# Tuning a minibinder against a Ligilactobacillus salivarius NAD(P)H-binding protein

The starting design was a 92-residue minibinder that lay along an exposed strand of its target, an NAD(P)H-binding protein from Ligilactobacillus salivarius. All structures and binding outcomes described here were computed by structure prediction, not measured.

Target sequence: MRKQIRKADVDAVYLNSMSSPADTASVVQALEKAGVKRLLGATIAGVEDEVPYELATWTKNSLPASYIKGEYDSAKIVRDSNLDYTLLRLTWLFNDESDREYELVPSGVEFADAEVSRQAVTQAILDILNGEESEYVRKSFGLGKPNTHYGKPSFY

Starting binder: MKKIIIILSSFFSFASGKDLEDQAIEVMNIKGTVYTSSIMSEEDFEKAKKEDLLSFKMNGVSYEVFKLSDNTVAIKMKAEDNSDAIKLFVLQ

Co-folded model of the target and the binder:
Amino acid sequence: MRKQIRKADVDAVYLNSMSSPADTASVVQALEKAGVKRLLGATIAGVEDEVPYELATWTKNSLPASYIKGEYDSAKIVRDSNLDYTLLRLTWLFNDESDREYELVPSGVEFADAEVSRQAVTQAILDILNGEESEYVRKSFGLGKPNTHYGKPSFY
Amino acid sequence: MKKIIIILSSFFSFASGKDLEDQAIEVMNIKGTVYTSSIMSEEDFEKAKKEDLLSFKMNGVSYEVFKLSDNTVAIKMKAEDNSDAIKLFVLQ
């Protein structure tokens, strides 16, 4: 389509906090107005009821219910938008400069990873943005470290 | 200019008690090179030729993103109390 005279110079926005539905809506609306289509949104594991019982229970005992509800509502706002979104359903985060190992678990598949490094999340974002858009656009992935199927993150 | 990624990397930060200059916002290119940030004076900002790219609100702060050149972005932030700050992001 050649309707746009000028495209935005911003290729994507990564939203690292989706706990506030009002803020999420503000960002979505701003991107739509500016013609920036690509949004990567970081939400939490469990917003699709995809986490095994023990880890899901640990999470519910560890985070405020209002925070969890905010993440769920924000995920819906993003899904209902016209954006070329990717939702990343993050498990529990740790820091390790040498650990960039991750996996992406699609919707409809159980997501049992209990942890992932922040450095691996950064790597996943870059890989997604440099990959084939049809693989990632308007999709949701559990993002975790392989072989971490624990009942709670190992560092708690 | 080649495309940039704006990262809003404040994970559950408080809206009050934070200096606007300390807000966790980053700019990088598609290859993962992070732009170097610094504080920009209001005087330099007003003199600069700039193109509006994006405006949004998050955590009670209004953000306005401007292109200054092919490798330079300015982000103006304004809190609810009308205090403001400007960050300059340069790809080196």
């Amino acid at each position: 389509m050649r309707k746009q005279i000028r495209k935005a110079d911003v290729d994507a926005v990564y939203l690292n906090s989706m706990s506030s539905p009002a803020d999420t809506a503000s960002v979505v609306q701003a991107l739509e107005k500016a013609g920036v289509k690509r949004l990567l949104g970081a939400t939490i594991a469990g917003v699709e009821d995809e986490v095994p019982y023990e880890l899901a229970t640990w999470t519910k005992n560890s985070l405020p219910a209002s925070y969890i509800k905010g993440e769920y509502d924000s995920a819906k706002i993003v899904r209902d938008s016209n954006l070329d979104y990717t939702l990343l359903r993050l498990t529990w985060l740790f820091n390790d400069e040498s650990d960039r190992e991750y996996e992406l678990v699609p919707s409809g598949v159980e997501f049992a990873d209990a942890e992932v490094s922040r450095q691996a999340v950064t790597q996943a974002i870059l890989d997604i943005l440099n990959g084939e858009e049809s693989e990632y656009v308007r999709k949701s992935f559990g993002l975790g470290k392989p072989n971490t199927h624990y009942g709670k993150p190992s560092f708690y | 200019m080649k495309k940039i990624i704006i990262i809003l990397s404040s994970f559950f930060s408080f809206a009050s008690g934070k200096d606007l200059e300390d807000q966790a916002i980053e700019v990088m290119n598609i290859k993962g090179t992070v732009y170097t940030s610094s504080i920009m004076s209001e005087e330099d900002f007003e003199k600069a030729k700039k193109e509006d790219l994006l405006s949004f609100k998050m955590n009670g702060v209004s953000y306005e993103v401007f292109k200054l050149s092919d490798n330079t972005v300015a982000i103006k932030m304004k809190a609810e109390d009308n205090s403001d700050a400007i960050k300059l992001f340069v790809l080196q």

The binder's first strand paired with the target through backbone hydrogen bonds, running from binder Ile4, Ile6 and Leu8 to the stretch between target Asp11 and Asn16. On one side, binder Leu53, Leu54 and Met58 of the fourth strand covered target Val10, Leu15 and the helix carrying Asp23, Ala30 and Leu31. On the other, binder Ile5, Met28 and Ile30 met a second target helix at Leu126 and Leu129. Each variant was built on the running best, initially this design, and compared with it.

## Variant 1: M58Q

M58Q gave a much poorer predicted binder and was dropped. Binder Met58 had rested against target Leu15 and Asp23, whereas the variant could not be placed with confidence. Glutamine is similar in length, but its polar amide probably made a poor partner for the leucine.

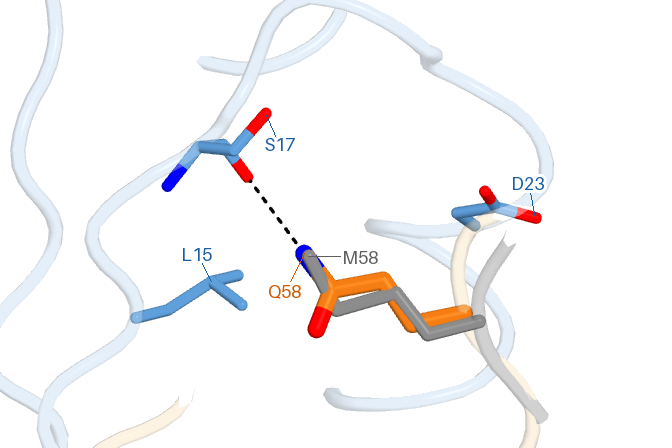
M58Q beside target Leu15, Ser17 and Asp23, with the old side chain gray, the new one orange and target residues blue. Only one of the repeated predictions is pictured each time, with dashes for its possible hydrogen bonds; some don't hold up in repeat predictions, and the text doesn't count them.

## Variant 2: L53M

With L53M, the design became a far poorer predicted binder, so leucine stayed. Binder Leu53 had lain against target Asp9 and Val10. No reliable pose emerged with methionine, whose longer, more flexible chain may have fitted this spot less well.

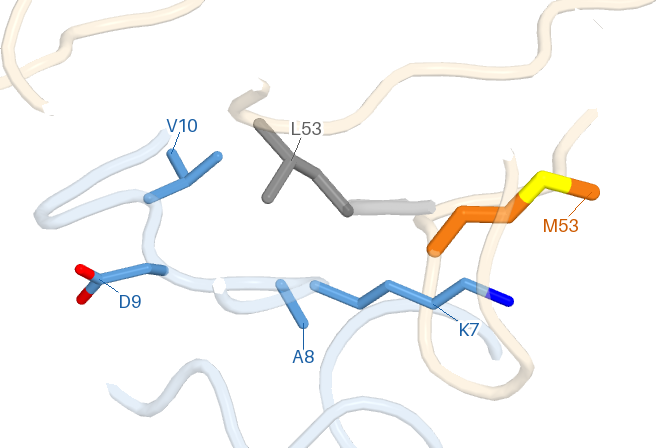
L53M with target Lys7, Ala8, Asp9 and Val10.

## Variant 3: I4Y/I30N

The I4Y/I30N pair was a much poorer predicted binder and was discarded. Binder Ile4 had touched target Val10 within the strand pairing, while binder Ile30 had contacted target Leu129 and hydrogen-bonded through its backbone to Asn130. The variant's placement was uncertain, and the harm could have come from the bulky tyrosine, the polar asparagine or both.

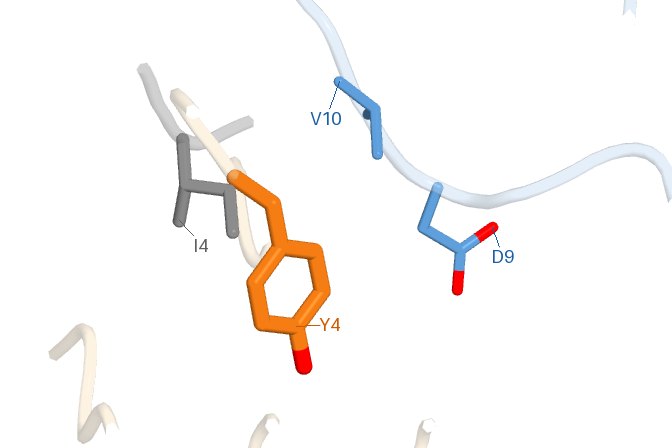
I4Y near target Asp9 and Val10.

## Variant 4: I6Y

I6Y made for a far poorer predicted binder, and no convincing pose was found. Binder Ile6, which was retained, sat against target Val10 and formed backbone hydrogen bonds with Ala12 and Tyr14. A large aromatic ring in the middle of this pairing may have left the strands too little room to meet.

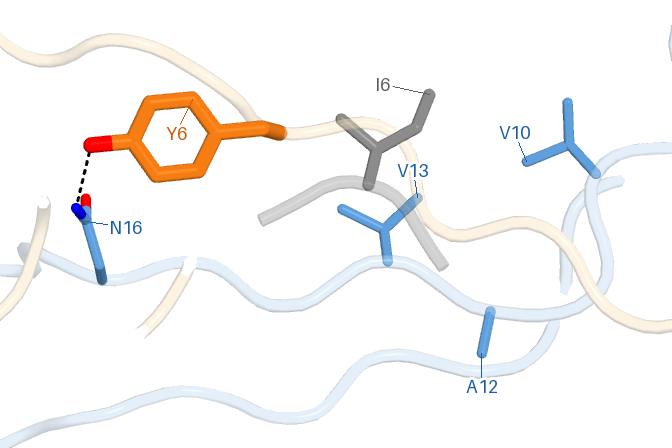
I6Y among target Val10, Ala12, Val13 and Asn16.

## Variant 5: E51L/S55M

Together, E51L/S55M produced a much poorer predicted binder, and neither mutation was kept. Binder Glu51 had formed a salt bridge with target Arg6 while lying near the like charge of Asp9; binder Ser55 had only grazed target Ala30. Losing the bridge or adding bulk by the helix could have mattered, but without a dependable pose or separate tests the cause remained open.

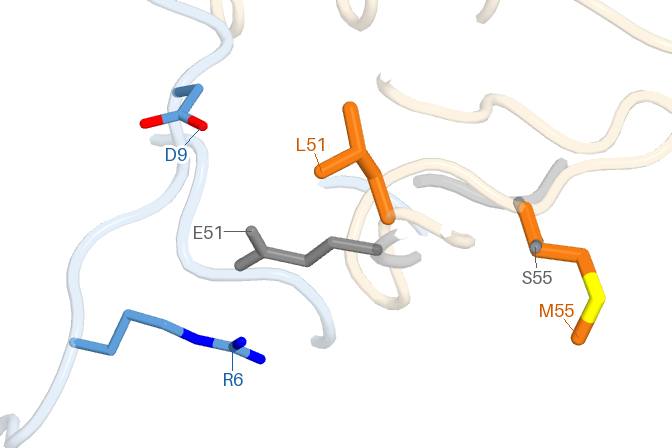
E51L/S55M, laid onto the earlier design's pose, with target Arg6 and Asp9.

## Variant 6: L8I

L8I yielded a better predicted binder and became the running best. Like the leucine, binder Ile8 contacted target Val13 and Leu15 and paired with the backbone of Tyr14 and Asn16. Elsewhere, binder Glu51 lost its bridge to target Arg6, and binder Leu53 left target Asp9. These contacts did not explain the gain, although isoleucine's preference for strands may have steadied the pairing.

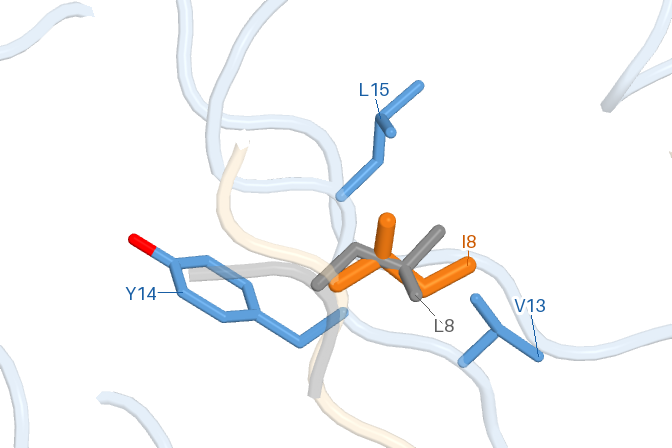
L8I against target Val13, Tyr14 and Leu15.

## Variant 7: I5R

The I5R variant was a better predicted binder and took over as the running best. Binder Ile5 had simply leaned on target Leu129. Arginine kept that contact and added a salt bridge to target Asp11, along with hydrogen bonds to Asn130 and the Leu129 backbone. Its long stem and charged tip seemed well matched to a site with both greasy and polar partners.

The pose also shifted. Among other changes, binder Ile30 traded target Leu129 and Asn130 for Asp11, and the backbone of binder Ser9 bonded to target Asn16.

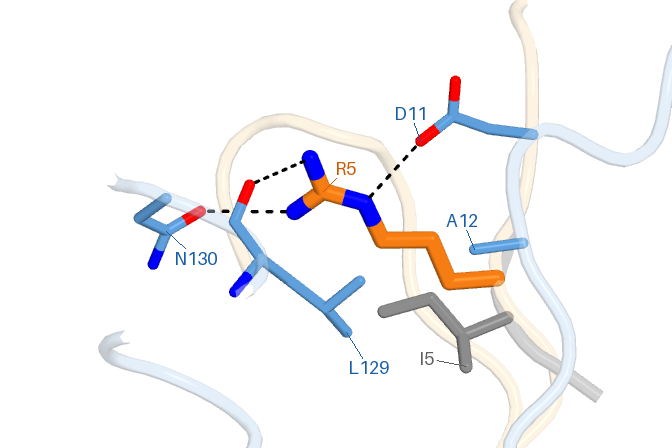
I5R with target Asp11, Ala12, Leu129 and Asn130.

## Variant 8: L54V

L54V left a far poorer predicted binder and was set aside. Binder Leu54 had reached target Leu31 on the helix, and the valine version had no trustworthy pose. Being one carbon shorter, valine probably fell short of that hydrophobic surface.

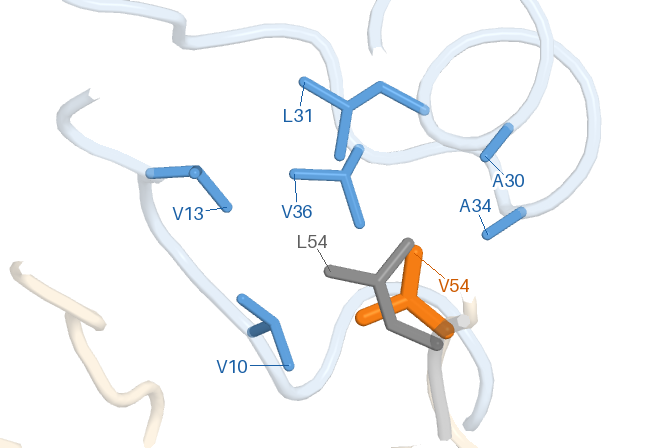
L54V amid target Val10, Val13, Ala30, Leu31, Ala34 and Val36.

## Variant 9: M1F

A much poorer predicted binder came from M1F, so methionine remained. Binder Met1 had only brushed target Asp9, whereas phenylalanine settled against it and the pose moved. An aromatic ring offers little to a carboxylate, though this one contact hardly accounted for so large a loss.

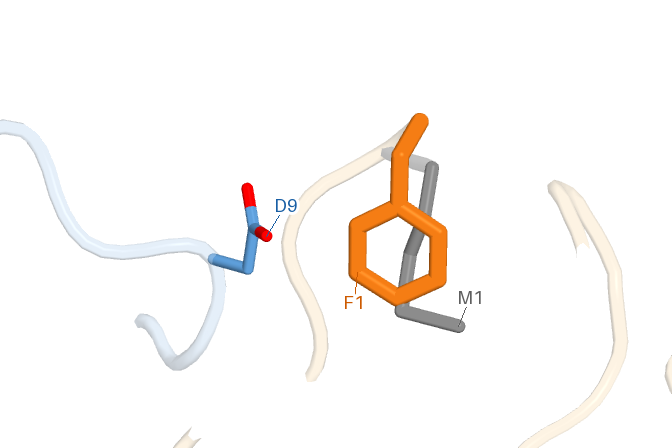
M1F next to target Asp9.

## Variant 10: F11A/M58F

F11A/M58F was a better predicted binder, and both mutations entered the running best. Binder Phe11 had skimmed target Asn16, and alanine made no consistent contact. Binder Met58 had by now been touching target Leu15, Met18, Asp23 and Val27, of which phenylalanine kept Leu15 and Asp23.

Nearby, binder Ile8 gained target Val13 and Val27, and binder Leu54 gained target Ala30, although binder Met28 and Phe56 lost target Leu126 and Leu15, respectively. A rigid hydrophobic ring may have helped this face settle, but its contribution could not be separated from the removal of Phe11.

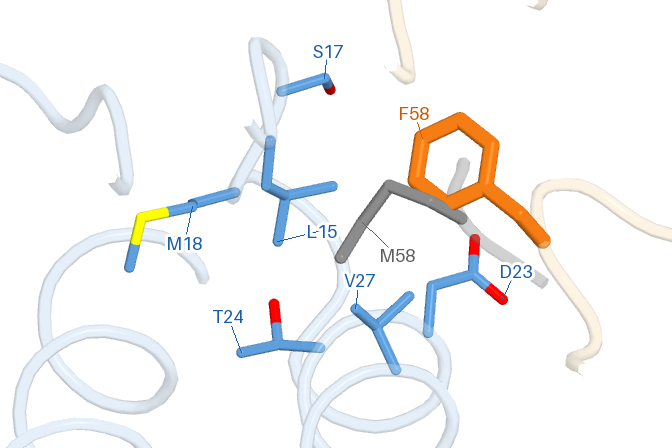
M58F with target Leu15, Ser17, Met18, Asp23, Thr24 and Val27.

## Variant 11: N71D

N71D was about as good a predicted binder as the running best and was not adopted. Neither asparagine nor aspartate in this binder loop held a lasting contact with the target, so the new charge presumably had little to act on.

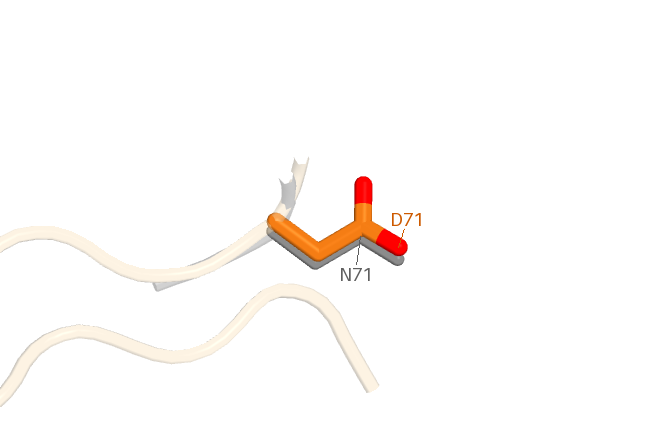
N71D, with no target residue close enough to be drawn.

## Variant 12: R5F

R5F resulted in a far poorer predicted binder, and arginine stayed. Phenylalanine spread over target Ala12, Val13, Tyr14, Ile125 and Leu129, but gave up the salt bridge to Asp11 and the hydrogen bond to Asn130. The pose shifted, with the backbone of binder Ile4 leaving target Asp9 and bonding to Ala12. Broader hydrophobic contact apparently could not replace the polar anchoring.

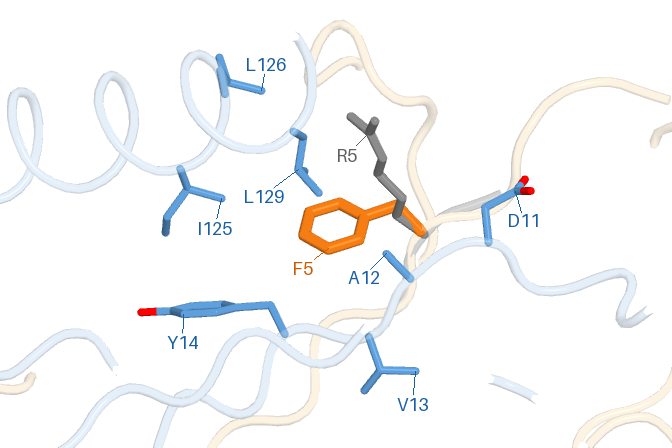
R5F among target Asp11, Ala12, Val13, Tyr14, Ile125, Leu126 and Leu129.

## Variant 13: I4K/N71D

Combining I4K/N71D gave a much poorer predicted binder, which was dropped. Binder Ile4 had covered target Val10 and paired with the backbone of Asp9 and Asp11; in a shifted pose, lysine lay against target Lys7 instead. Binder Ile6 also lost target Val10, while binder Asp71 just grazed target Ala8. Since N71D alone had been neutral, the likely cause was a charge replacing a hydrophobic strand residue.

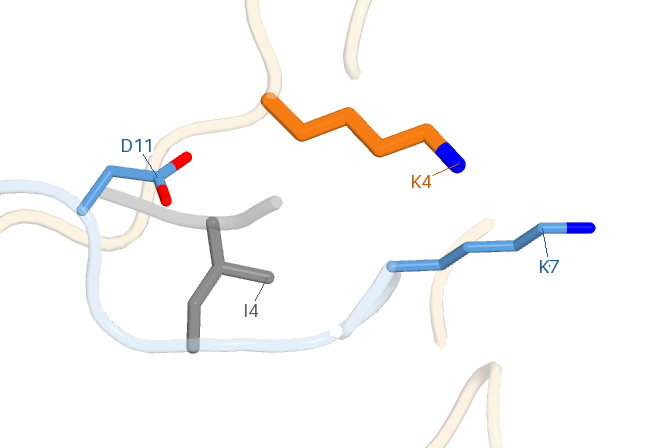
I4K with target Lys7 and Asp11, the old binder laid onto the new pose.

## Variant 14: I4K/S9I

I4K/S9I was a poorer predicted binder and was not carried forward. Binder Lys4 rested on target Asp11, without isoleucine's Val10 contact or backbone pairing. Binder Ser9 had hydrogen-bonded to target Asn16, whereas Ile9 took on the role Ile8 had played, touching target Val13, Leu15 and Val27 and pairing with Tyr14 and Asn16.

The strand thus appeared to slip by one residue, and binder Arg5 exchanged its salt bridge for backbone bonds to target Asp11 and Ala12. This alternative register may explain why the loss was milder than with I4K/N71D.

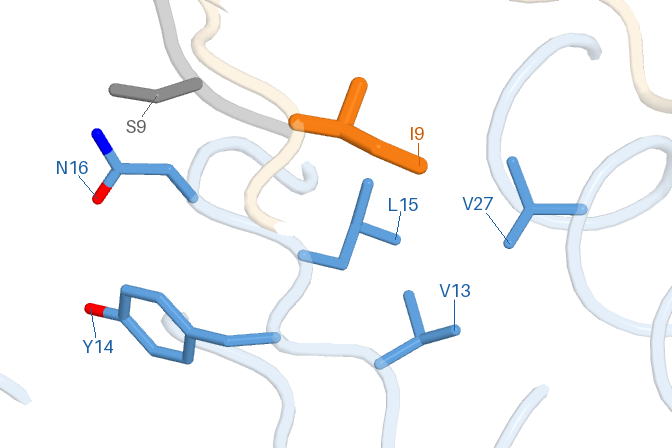
S9I with target Val13, Tyr14, Leu15, Asn16 and Val27.

## Variant 15: I30D

I30D proved neither a better nor a poorer predicted binder, leaving the running best unchanged. Binder Ile30 had touched target Asp11, while aspartate made a backbone hydrogen bond to target Asn130 instead. At this stage, the loop position did not seem to need a hydrophobic side chain.

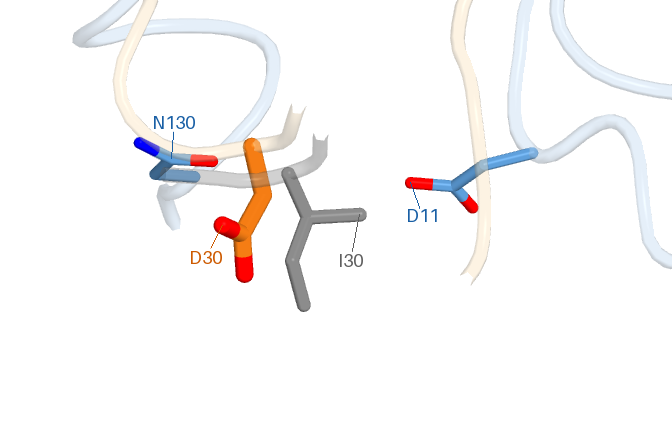
I30D near target Asp11 and Asn130.

## Variant 16: I8M

With I8M, the design was a poorer predicted binder, so isoleucine was retained. Methionine preserved the backbone pairing and the contact with target Leu15, but lost Val13 and Val27. Binder Phe58 also exchanged target Asp23 for Ser17 and Val27. An unbranched chain probably filled the space between the target's strand and helix less snugly.

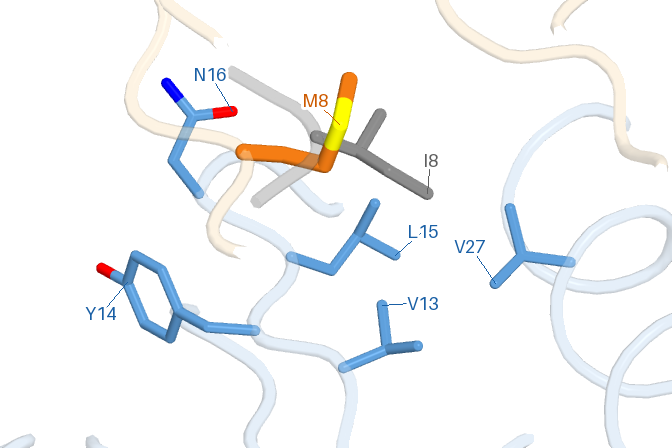
I8M with target Val13, Tyr14, Leu15, Asn16 and Val27.

## Variant 17: Q92N

Q92N gave an essentially equivalent predicted binder and was left out. It shortened the binder's last side chain, which had no persistent contact with the target before or after.

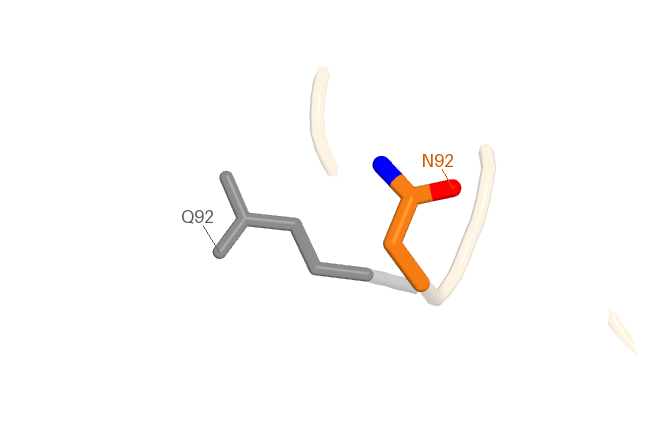
Q92N, with no target residue near enough to be shown.

## Variant 18: F56Y

F56Y made a poorer predicted binder and was not kept. Both rings at this binder position lightly touched target Ser26, Val27 and Ala30, so the contacts offered no explanation. The added hydroxyl may have lacked a hydrogen-bonding partner.

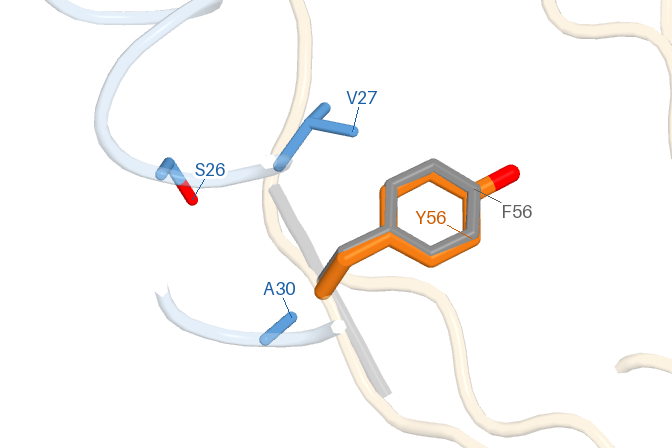
F56Y beside target Ser26, Val27 and Ala30.

## The final design

The best design overall was variant 10, carrying I5R/L8I/F11A/M58F. It was a far better predicted binder than the starting design, with a confidently modelled interface.

Final binder: MKKIRIIISSAFSFASGKDLEDQAIEVMNIKGTVYTSSIMSEEDFEKAKKEDLLSFKFNGVSYEVFKLSDNTVAIKMKAEDNSDAIKLFVLQ

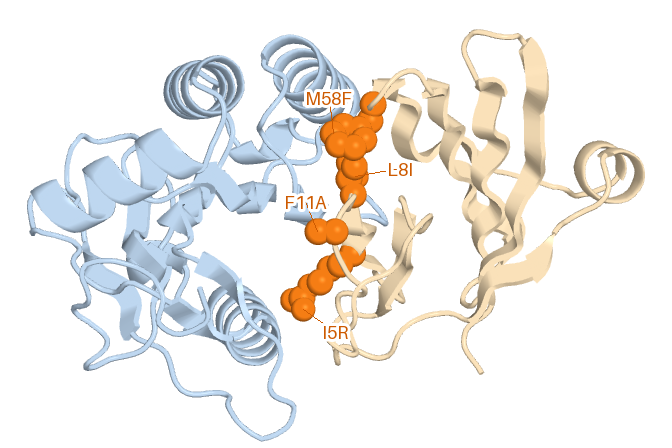
The whole final complex, with the target pale blue, the binder pale orange and side chains that differ from the start as orange spheres.

## What this target wants from a binder

The predictions favored a binder strand paired in register with target Asp9 through Asn16, with isoleucine at binder positions 4, 6 and 8 against target Val10, Val13, Leu15 and Val27. At binder position 5 they favored arginine, which could lie along target Leu129 while engaging Asp11 and Asn130.

The fourth strand did best with leucine at binder positions 53 and 54, covering target Val10, Ala30 and Leu31, and a hydrophobic residue at 58 against target Leu15. Phenylalanine served there in the best design, though it was tested only alongside F11A. Binder positions 30, 71 and 92 tolerated the single mutations tried.

The predictions argued against aromatic rings at binder positions 1, 5 and 6, lysine at 4, methionine at 8 or 53, valine at 54, tyrosine at 56 and glutamine at 58. Overall, they favored closely fitting hydrophobic side chains around the strand pairing, with a positive charge placed to meet target Asp11.